# Side-chain recognition between a minibinder and an N-acetyltransferase domain

The target is an N-acetyltransferase domain-containing protein from Actinomycetes, and the sequence shown may be a single domain of it.

Target sequence: MSTTPQLAEITSANLEAAFAVRVRSDQEHLVESVEKSLAEAYVHPGVAWPRLVLDGDRAVGFLMAFLDIDWKGDGSGTDLRSGLWRLNIAADAQGRGYGRFAVESVAAEIRRRGGDRLFVTWHPGPDGPEPFYLGLGFRTTGETSGGQTVGVLELTG

The site combines a helical face with neighboring strands and loops. A 67-residue minibinder lays its first and third helices against that face and extends its C-terminal tail along the strands.

Starting binder sequence: MTLLERILQKLKIELLRRHPEVTDEEFEKHAEALKKYEPVSMAELLAIIYDIPSYKDVGDPHKIIRQ

The two are predicted to dock like this:
Amino acid sequence: MSTTPQLAEITSANLEAAFAVRVRSDQEHLVESVEKSLAEAYVHPGVAWPRLVLDGDRAVGFLMAFLDIDWKGDGSGTDLRSGLWRLNIAADAQGRGYGRFAVESVAAEIRRRGGDRLFVTWHPGPDGPEPFYLGLGFRTTGETSGGQTVGVLELTG
Amino acid sequence: MTLLERILQKLKIELLRRHPEVTDEEFEKHAEALKKYEPVSMAELLAIIYDIPSYKDVGDPHKIIRQ
């Protein structure tokens, strides 16, 4: 039996399964909830790219990408960024490669759209996700955004 | 219920857990704005509901991109 994870769009049929994706209670300060992310997707159409992570019929995670944000807000178009906005892996599904699958899926979508970099921000504390992102090959840029560390993954080559 | 209304219902449940000072009437008034008004009104609603800092004070759109 194959257990290859897949992405699904959020629909009325899977909405409750999406809401049930929750990180561990001790991680709730590291990432916003699925319901808040979906509200943000509503007000940021065309930028927010929310997806449910399924393994068979199990909802094991949620991701939301952002697409072509004018990072400095200056209208120049010289610093448009795409990347990962939210990553929530269900508490009982962590440590099984779903986070890597989620990042790789966002990378594939960015490449399909012609992009060559995947940005992410993360909470900087010692219990935060920095080792996860560094282990996937991200490097820090030296920037911060809203108090979070900015990282980047090169998608070329 | 619409998809948006289901999301707002879940947000209300979470709001009451985290910010009990927000009344049902206040939440419903701002939720109706989502159905009628553009993202500026939604950003203000989100700031009230989730105590999110106003990004207008810093002027940088990238600050909405926080995990």

All structures and binding outcomes here are computed predictions, and none is an experimental measurement. Each design is made from, and compared with, the current lead, meaning the best design so far.

## The C-terminal tail

His62→Arg changes a binder residue that rests against target Trp71 and Ser145 and hydrogen-bonds to the serine. The mutation is predicted to be highly favorable for binding, and this design becomes the current lead. Arg62 keeps the Trp71 contact and hydrogen-bonds to the backbone of target Lys72, probably helped by its greater reach. Elsewhere, binder Leu11, Leu46 and Val58 gain contacts, and binder Glu14 no longer lies near the like-charged target Glu35, which may also contribute.

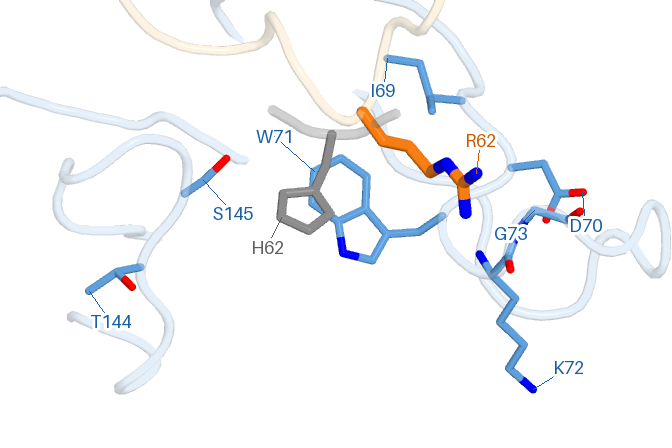
His62→Arg near target Trp71, Lys72 and Ser145, with the old side chain gray, the new one orange and target residues blue. Throughout, dashed lines are the polar contacts of just the one model drawn; some don't hold up in repeat predictions, and the text doesn't count them.

## Around target Tyr42 and Val43

Pro39→Val replaces a helix 3 residue that only grazes target Tyr42 and Val43. In this binder, the mutation sharply reduces predicted binding, and no reliable bound arrangement emerges. Such light contacts do not explain the loss; the proline ring may instead set the local backbone shape.

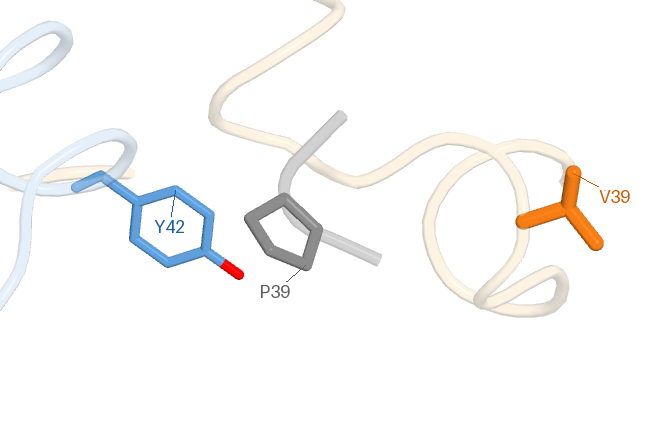
Pro39→Val beside target Tyr42, with the variant overlaid on the earlier pose.

The next design pairs Met42→Val with Pro61→Asp. The methionine lies against target Ala39, Tyr42 and Val43, and the proline against target His44 and Ile69. The computed verdict is greatly reduced binding. Val42 no longer reaches Ala39, while Asp61 keeps Ile69 and hydrogen-bonds to His44. A shorter helix side chain or a more flexible tail could be responsible.

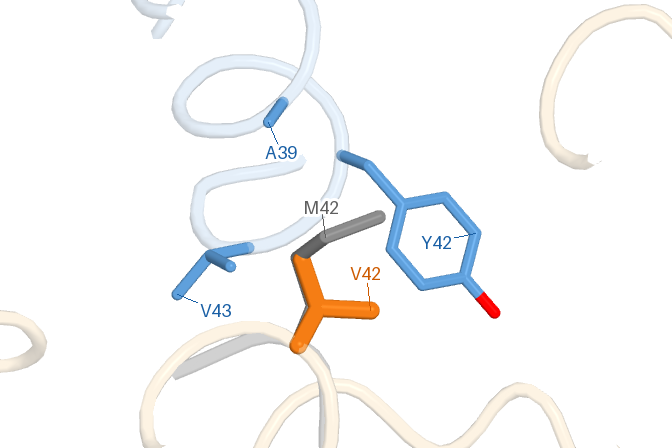
Met42→Val with target Ala39, Tyr42 and Val43.

Pro39→Leu revisits the proline beside target Tyr42 and Val43, while Ile65→Ser replaces a side chain nestled among target Phe66, Ile69 and Trp85. The pair is predicted to be very unfavorable for binding, and the binder cannot be placed with confidence. Serine seems a poor match for that nonpolar cluster, although losing the proline might be enough by itself.

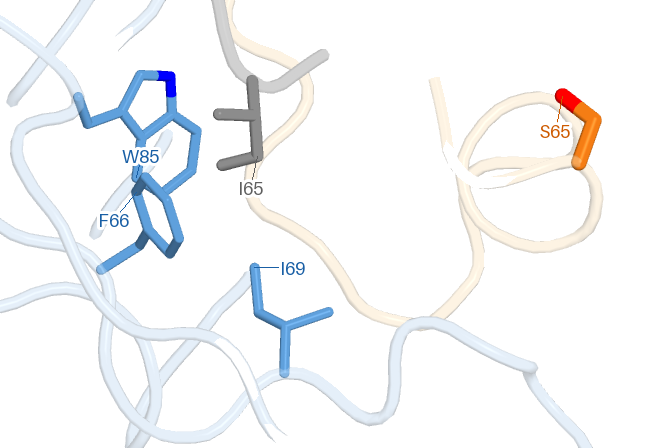
Ile65→Ser among target Phe66, Ile69 and Trp85, with the variant overlaid on the earlier pose.

Leu4→Trp and Ala43→Pro alter binder residues touching target Tyr42 and Val43, respectively. Together they greatly reduce modelled binding and leave the bound geometry uncertain. Proline may distort helix 3, or tryptophan may be too bulky beside the tyrosine.

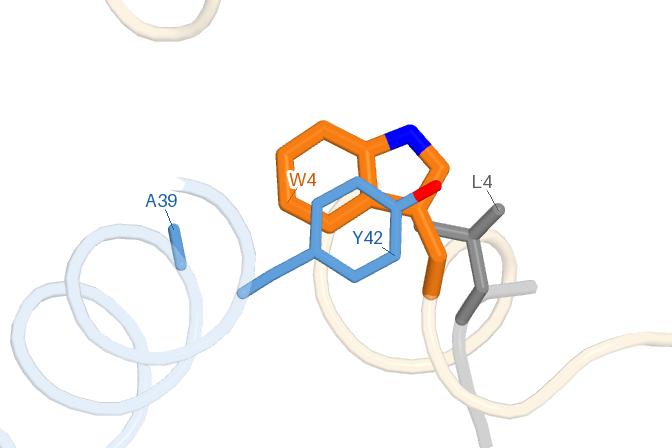
Leu4→Trp near target Ala39 and Tyr42.

Ala43→Ile, made alone, enlarges the same small residue facing target Val43. The predicted verdict is reduced binding. Isoleucine still touches Val43, so the contacts offer no explanation. Its β-branched side chain may suit the helix less well than alanine does.

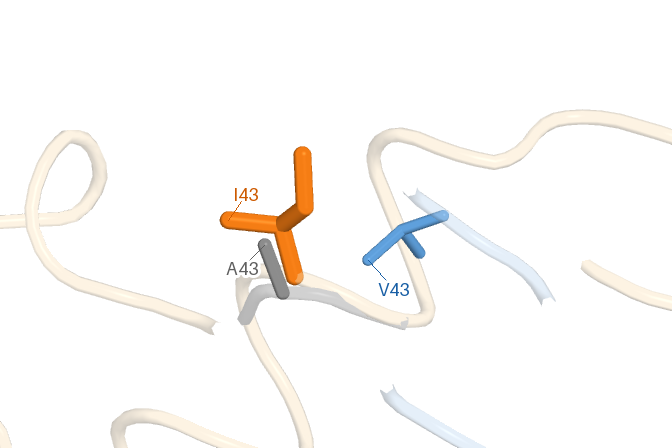
Ala43→Ile opposite target Val43.

## The tail tip and the face of helix 1

Pro61→His changes the tail residue beside target His44 and Ile69, and comes with Gln67→Met. The terminal glutamine touches target Val31 and hydrogen-bonds to target Tyr133 and the backbones of Leu87 and Thr121, with further bonds through its own main chain. The combination is predicted to be highly unfavorable for binding, with no dependable pose. Methionine cannot reproduce an amide's hydrogen bonds, a plausible cause that cannot be separated from the proline change.

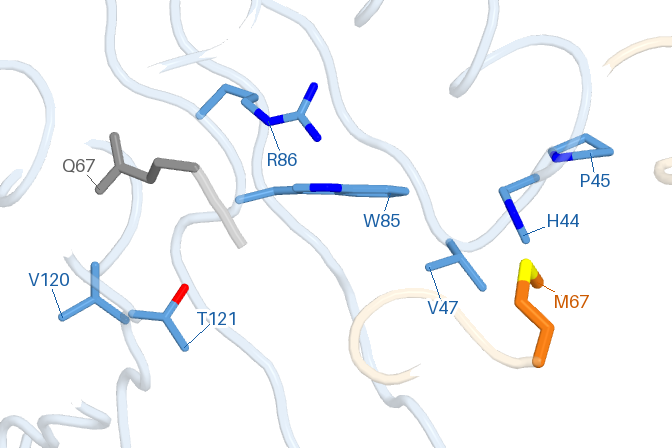
Gln67→Met with target Trp85, Arg86, Val120 and Thr121, the variant overlaid on the earlier pose.

Lys10→Glu reverses a charge lying against target Phe19 and Glu35, while Pro39→Glu adds a charge near target Tyr42 and Val43. In this binder, the pair severely reduces predicted binding, and no convincing complex results. Repulsion from Glu35 is plausible, but every design lacking binder Pro39 fares similarly.

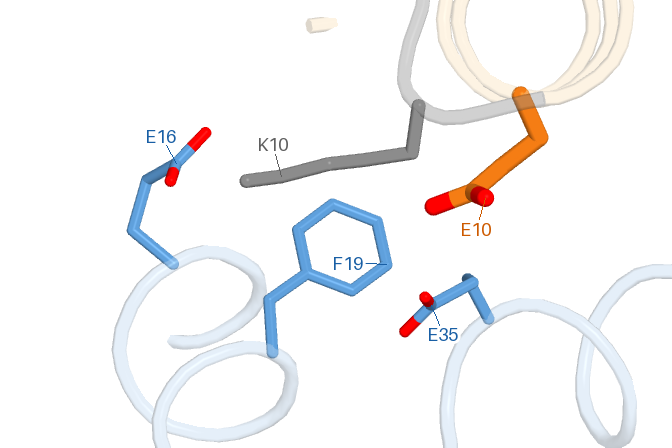
Lys10→Glu near target Glu16, Phe19 and Glu35, with the variant overlaid on the earlier pose.

Arg6→Ile accompanies Tyr50→Glu. The arginine forms a salt bridge with target Glu16, bonds to the backbone of target Ser12 and leans on target Leu15; the tyrosine rests on target Lys36. The computed verdict is much weaker binding, with the binder's placement unresolved. Isoleucine cannot make arginine's polar contacts, and any attraction between Glu50 and Lys36 appears insufficient to rescue the pair.

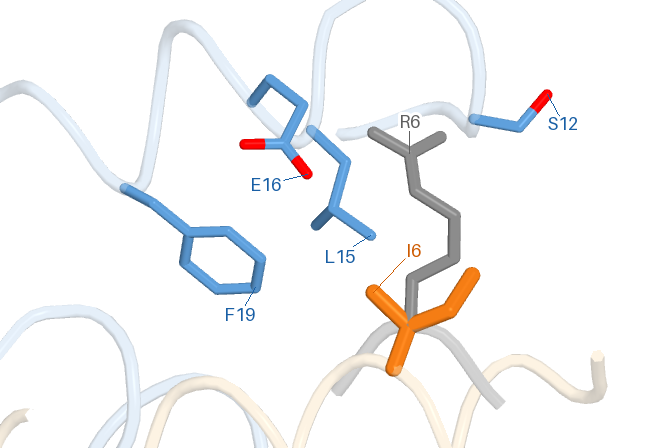
Arg6→Ile with target Ser12, Leu15, Glu16 and Phe19.

Leu3→Met and Tyr50→Trp replace binder side chains that contact target Leu15 and Lys36, respectively. They are predicted to be strongly unfavorable for binding. Met3 spreads over target Ile10, Thr11, Ser12 and Leu15, and Trp50 stays on Lys36. However, binder Leu11 and Met42 lose target Ala39, and binder Leu46 loses target Glu40. The helices may therefore sit less well despite the added contacts.

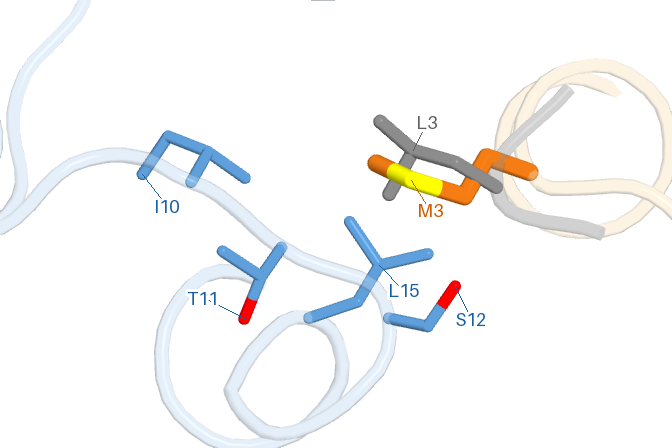
Leu3→Met beside target Ile10, Thr11, Ser12 and Leu15.

Arg6→Phe again changes the partner of target Ser12, Leu15 and Glu16. It comes with Arg66→Leu, at a residue that touches target Gly146 and Gln148 and bonds through its backbone to target Arg86. In this binder, the mutations reduce predicted binding. Phe6 retains only Leu15, Leu66 trades its partners for target Glu32, and binder Ile64 no longer packs against target Trp85. Lost polar contacts at either position could account for the decline.

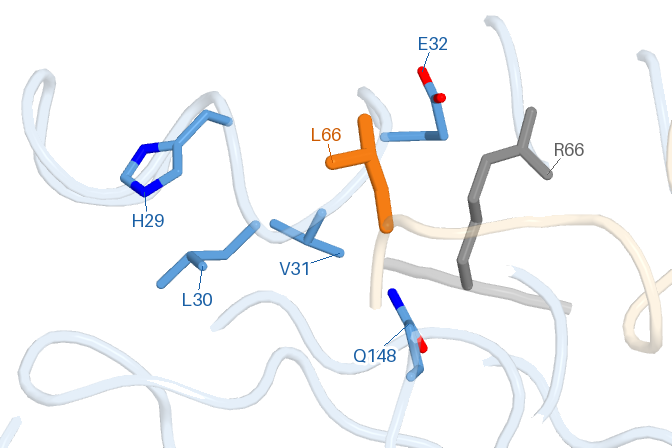
Arg66→Leu near target Val31, Glu32 and Gln148, with the old binder overlaid on the new pose.

## Helix 3 and the Trp85 surface

Leu46→Met alters a helix 3 residue seated on target Ala39 and Glu40. The predicted verdict is greatly reduced binding. Met46 keeps Ala39 but exchanges Glu40 for target Val43, and binder Leu11 and Ala43 lose contacts. Like charges also approach: binder Glu14 nears target Glu35, and binder Arg66 nears target Lys36. Leucine's shape seems to matter here beyond its hydrophobicity.

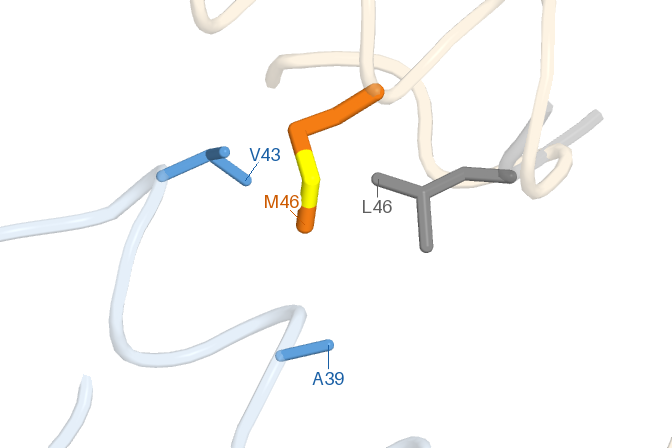
Leu46→Met with target Ala39 and Val43, the old binder overlaid on the new pose.

Tyr50→Leu removes the ring lying on target Lys36, while Ile64→Trp enlarges a residue that meets target Trp85 through packing and a backbone hydrogen bond. The pair is computed to be very unfavorable for binding. Leu50 only brushes Lys36, and Trp64 contacts target His44, Ile69 and Trp85. The binder shifts, losing helix contacts with target Ala39 and Val43 and bringing its Glu14 near target Glu35. Either added bulk in the tail or lost support from helix 3 might drive the movement.

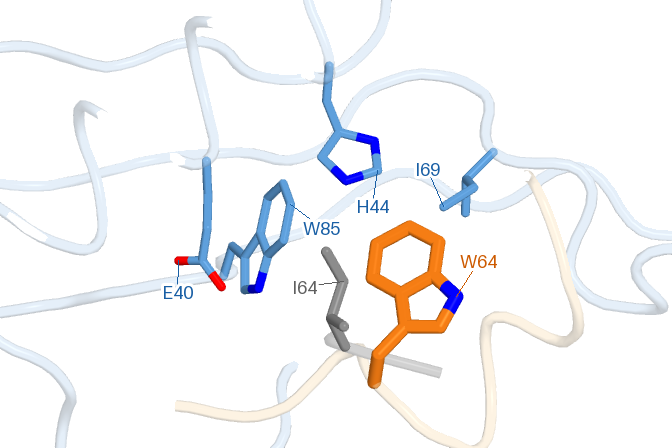
Ile64→Trp among target Glu40, His44, Ile69 and Trp85.

## Helix ends and adjoining loops

Leu3→Ile changes the residue on target Leu15, and Glu38→Gly changes a binder loop residue with no persistent target contact. In this binder, the pair boosts predicted binding, and both mutations join Arg62 in the current lead. Ile3 covers target Thr11, Ser12 and Leu15, Gly38 skims target Tyr42, and binder Arg6 adds a hydrogen bond to Ser12. Helix 1 may be better seated, or glycine may ease the turn into helix 3; neither mutation is tested alone.

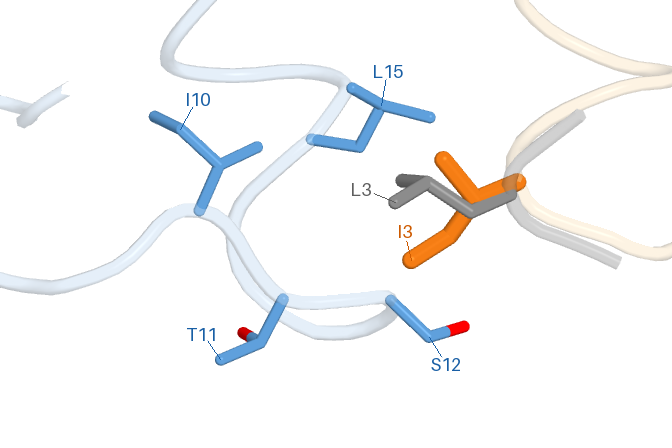
Leu3→Ile beside target Ile10, Thr11, Ser12 and Leu15.

Ala43→Gly removes the methyl group facing target Val43. Its companion, Arg62→Tyr, replaces a residue that now touches target Ile69 and Trp71 and bonds through its backbone to target Ser145. The modelled verdict is sharply reduced binding. Neither new residue holds a steady contact, and binder Val58 and Gly59 lose their backbone bonds to target His44. Glycine may loosen the helix, while tyrosine may lack the flexibility to follow the target loop.

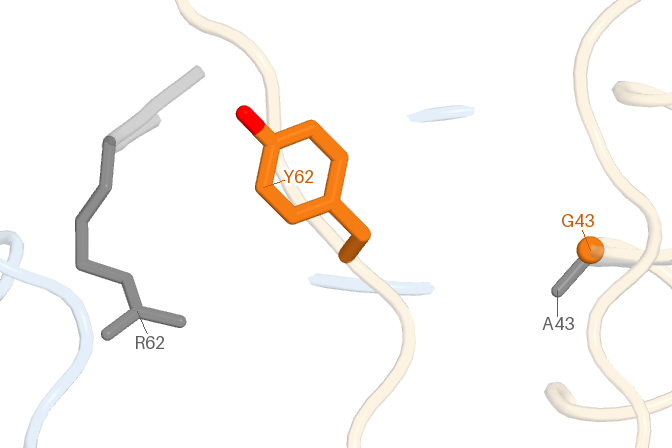
Arg62→Tyr and Ala43→Gly, with the old binder overlaid on the new pose and no target residue near enough to draw.

Lys10→Tyr replaces the lysine against target Phe19 and Glu35. It is paired with Gln67→Trp, where the current lead hydrogen-bonds to target Leu30, Glu32, Thr121 and Tyr133. The combination is predicted to be unfavorable for binding. Tyr10 keeps Glu35 and bonds to target Ser33, but Trp67 makes only glancing contact with target Gln27 and Leu87. Binder Ile3 and Arg6 also release target Ser12, so the cost could arise at either end of the chain.

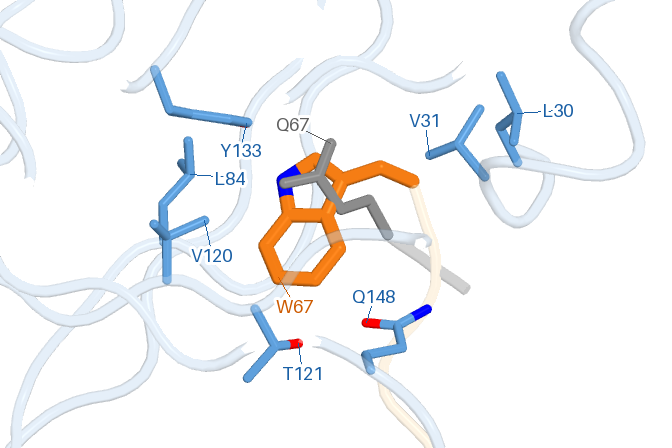
Gln67→Trp with target Leu30, Val31, Thr121, Tyr133 and Gln148.

Leu34→Val shortens a helix 2 side chain lying on target Tyr42, while Gly59→Leu changes a helix 4 residue whose backbone bonds to target His44. In this binder, the mutations boost predicted binding, and both are kept. Val34 only grazes Tyr42, and Leu59 scarcely meets target Val43 and His44, so their own contacts do not explain the gain. The benefit may be indirect, as binder Leu11, Pro61 and Arg62 regain contact with target Ala39, His44 and the Lys72 backbone, respectively.

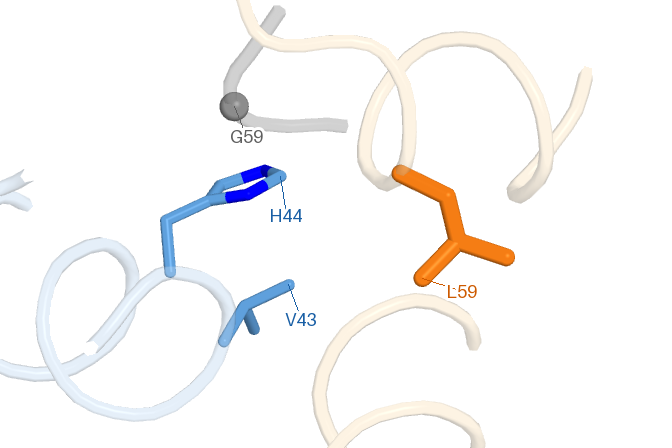
Gly59→Leu near target Val43 and His44, with the old binder overlaid on the new pose.

## The interface as a whole

The best design carries Leu3→Ile, Leu34→Val, Glu38→Gly, Gly59→Leu and His62→Arg. It is predicted to bind far better than the starting design, and its interface is modelled with confidence.

Final binder sequence: MTILERILQKLKIELLRRHPEVTDEEFEKHAEAVKKYGPVSMAELLAIIYDIPSYKDVLDPRKIIRQ

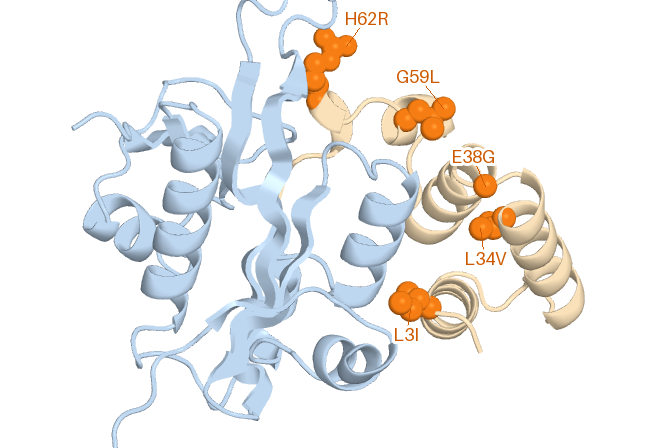
The final complex, with the target pale blue, the binder pale orange and side chains that differ from the start as orange spheres.

On the target's helical face, the predictions favor closely fitted nonpolar side chains. Binder Ile3 meets target Leu15, while binder Leu4, Ile7, Leu11, Met42 and Leu46 cover the stretch from target Leu38 to Val43. Around them, basic Arg6 and Lys10 face target Glu16 and Glu35, and Tyr50 lies against target Lys36. Single mutations most directly support keeping the binder's rigid Pro39, small Ala43 and branched Leu46.

In the binder's tail, the predictions favor arginine at 62 beside target Trp71, and isoleucines at 64 and 65 around target Trp85. They also favor the hydrogen-bonding Arg66 and Gln67, the latter reaching target Thr121 and Tyr133. Only Arg62 is tested alone; the other tail preferences, like those for Ile3, Val34, Gly38 and Leu59, rest on paired mutations.

The predictions argue against replacing binder Pro39, trading polar anchors for hydrophobic side chains, or bringing acidic groups close to target Glu35. They also caution against longer or bulkier side chains that add local contacts while helix 3 loses its packing around target Ala39, Glu40 and Val43.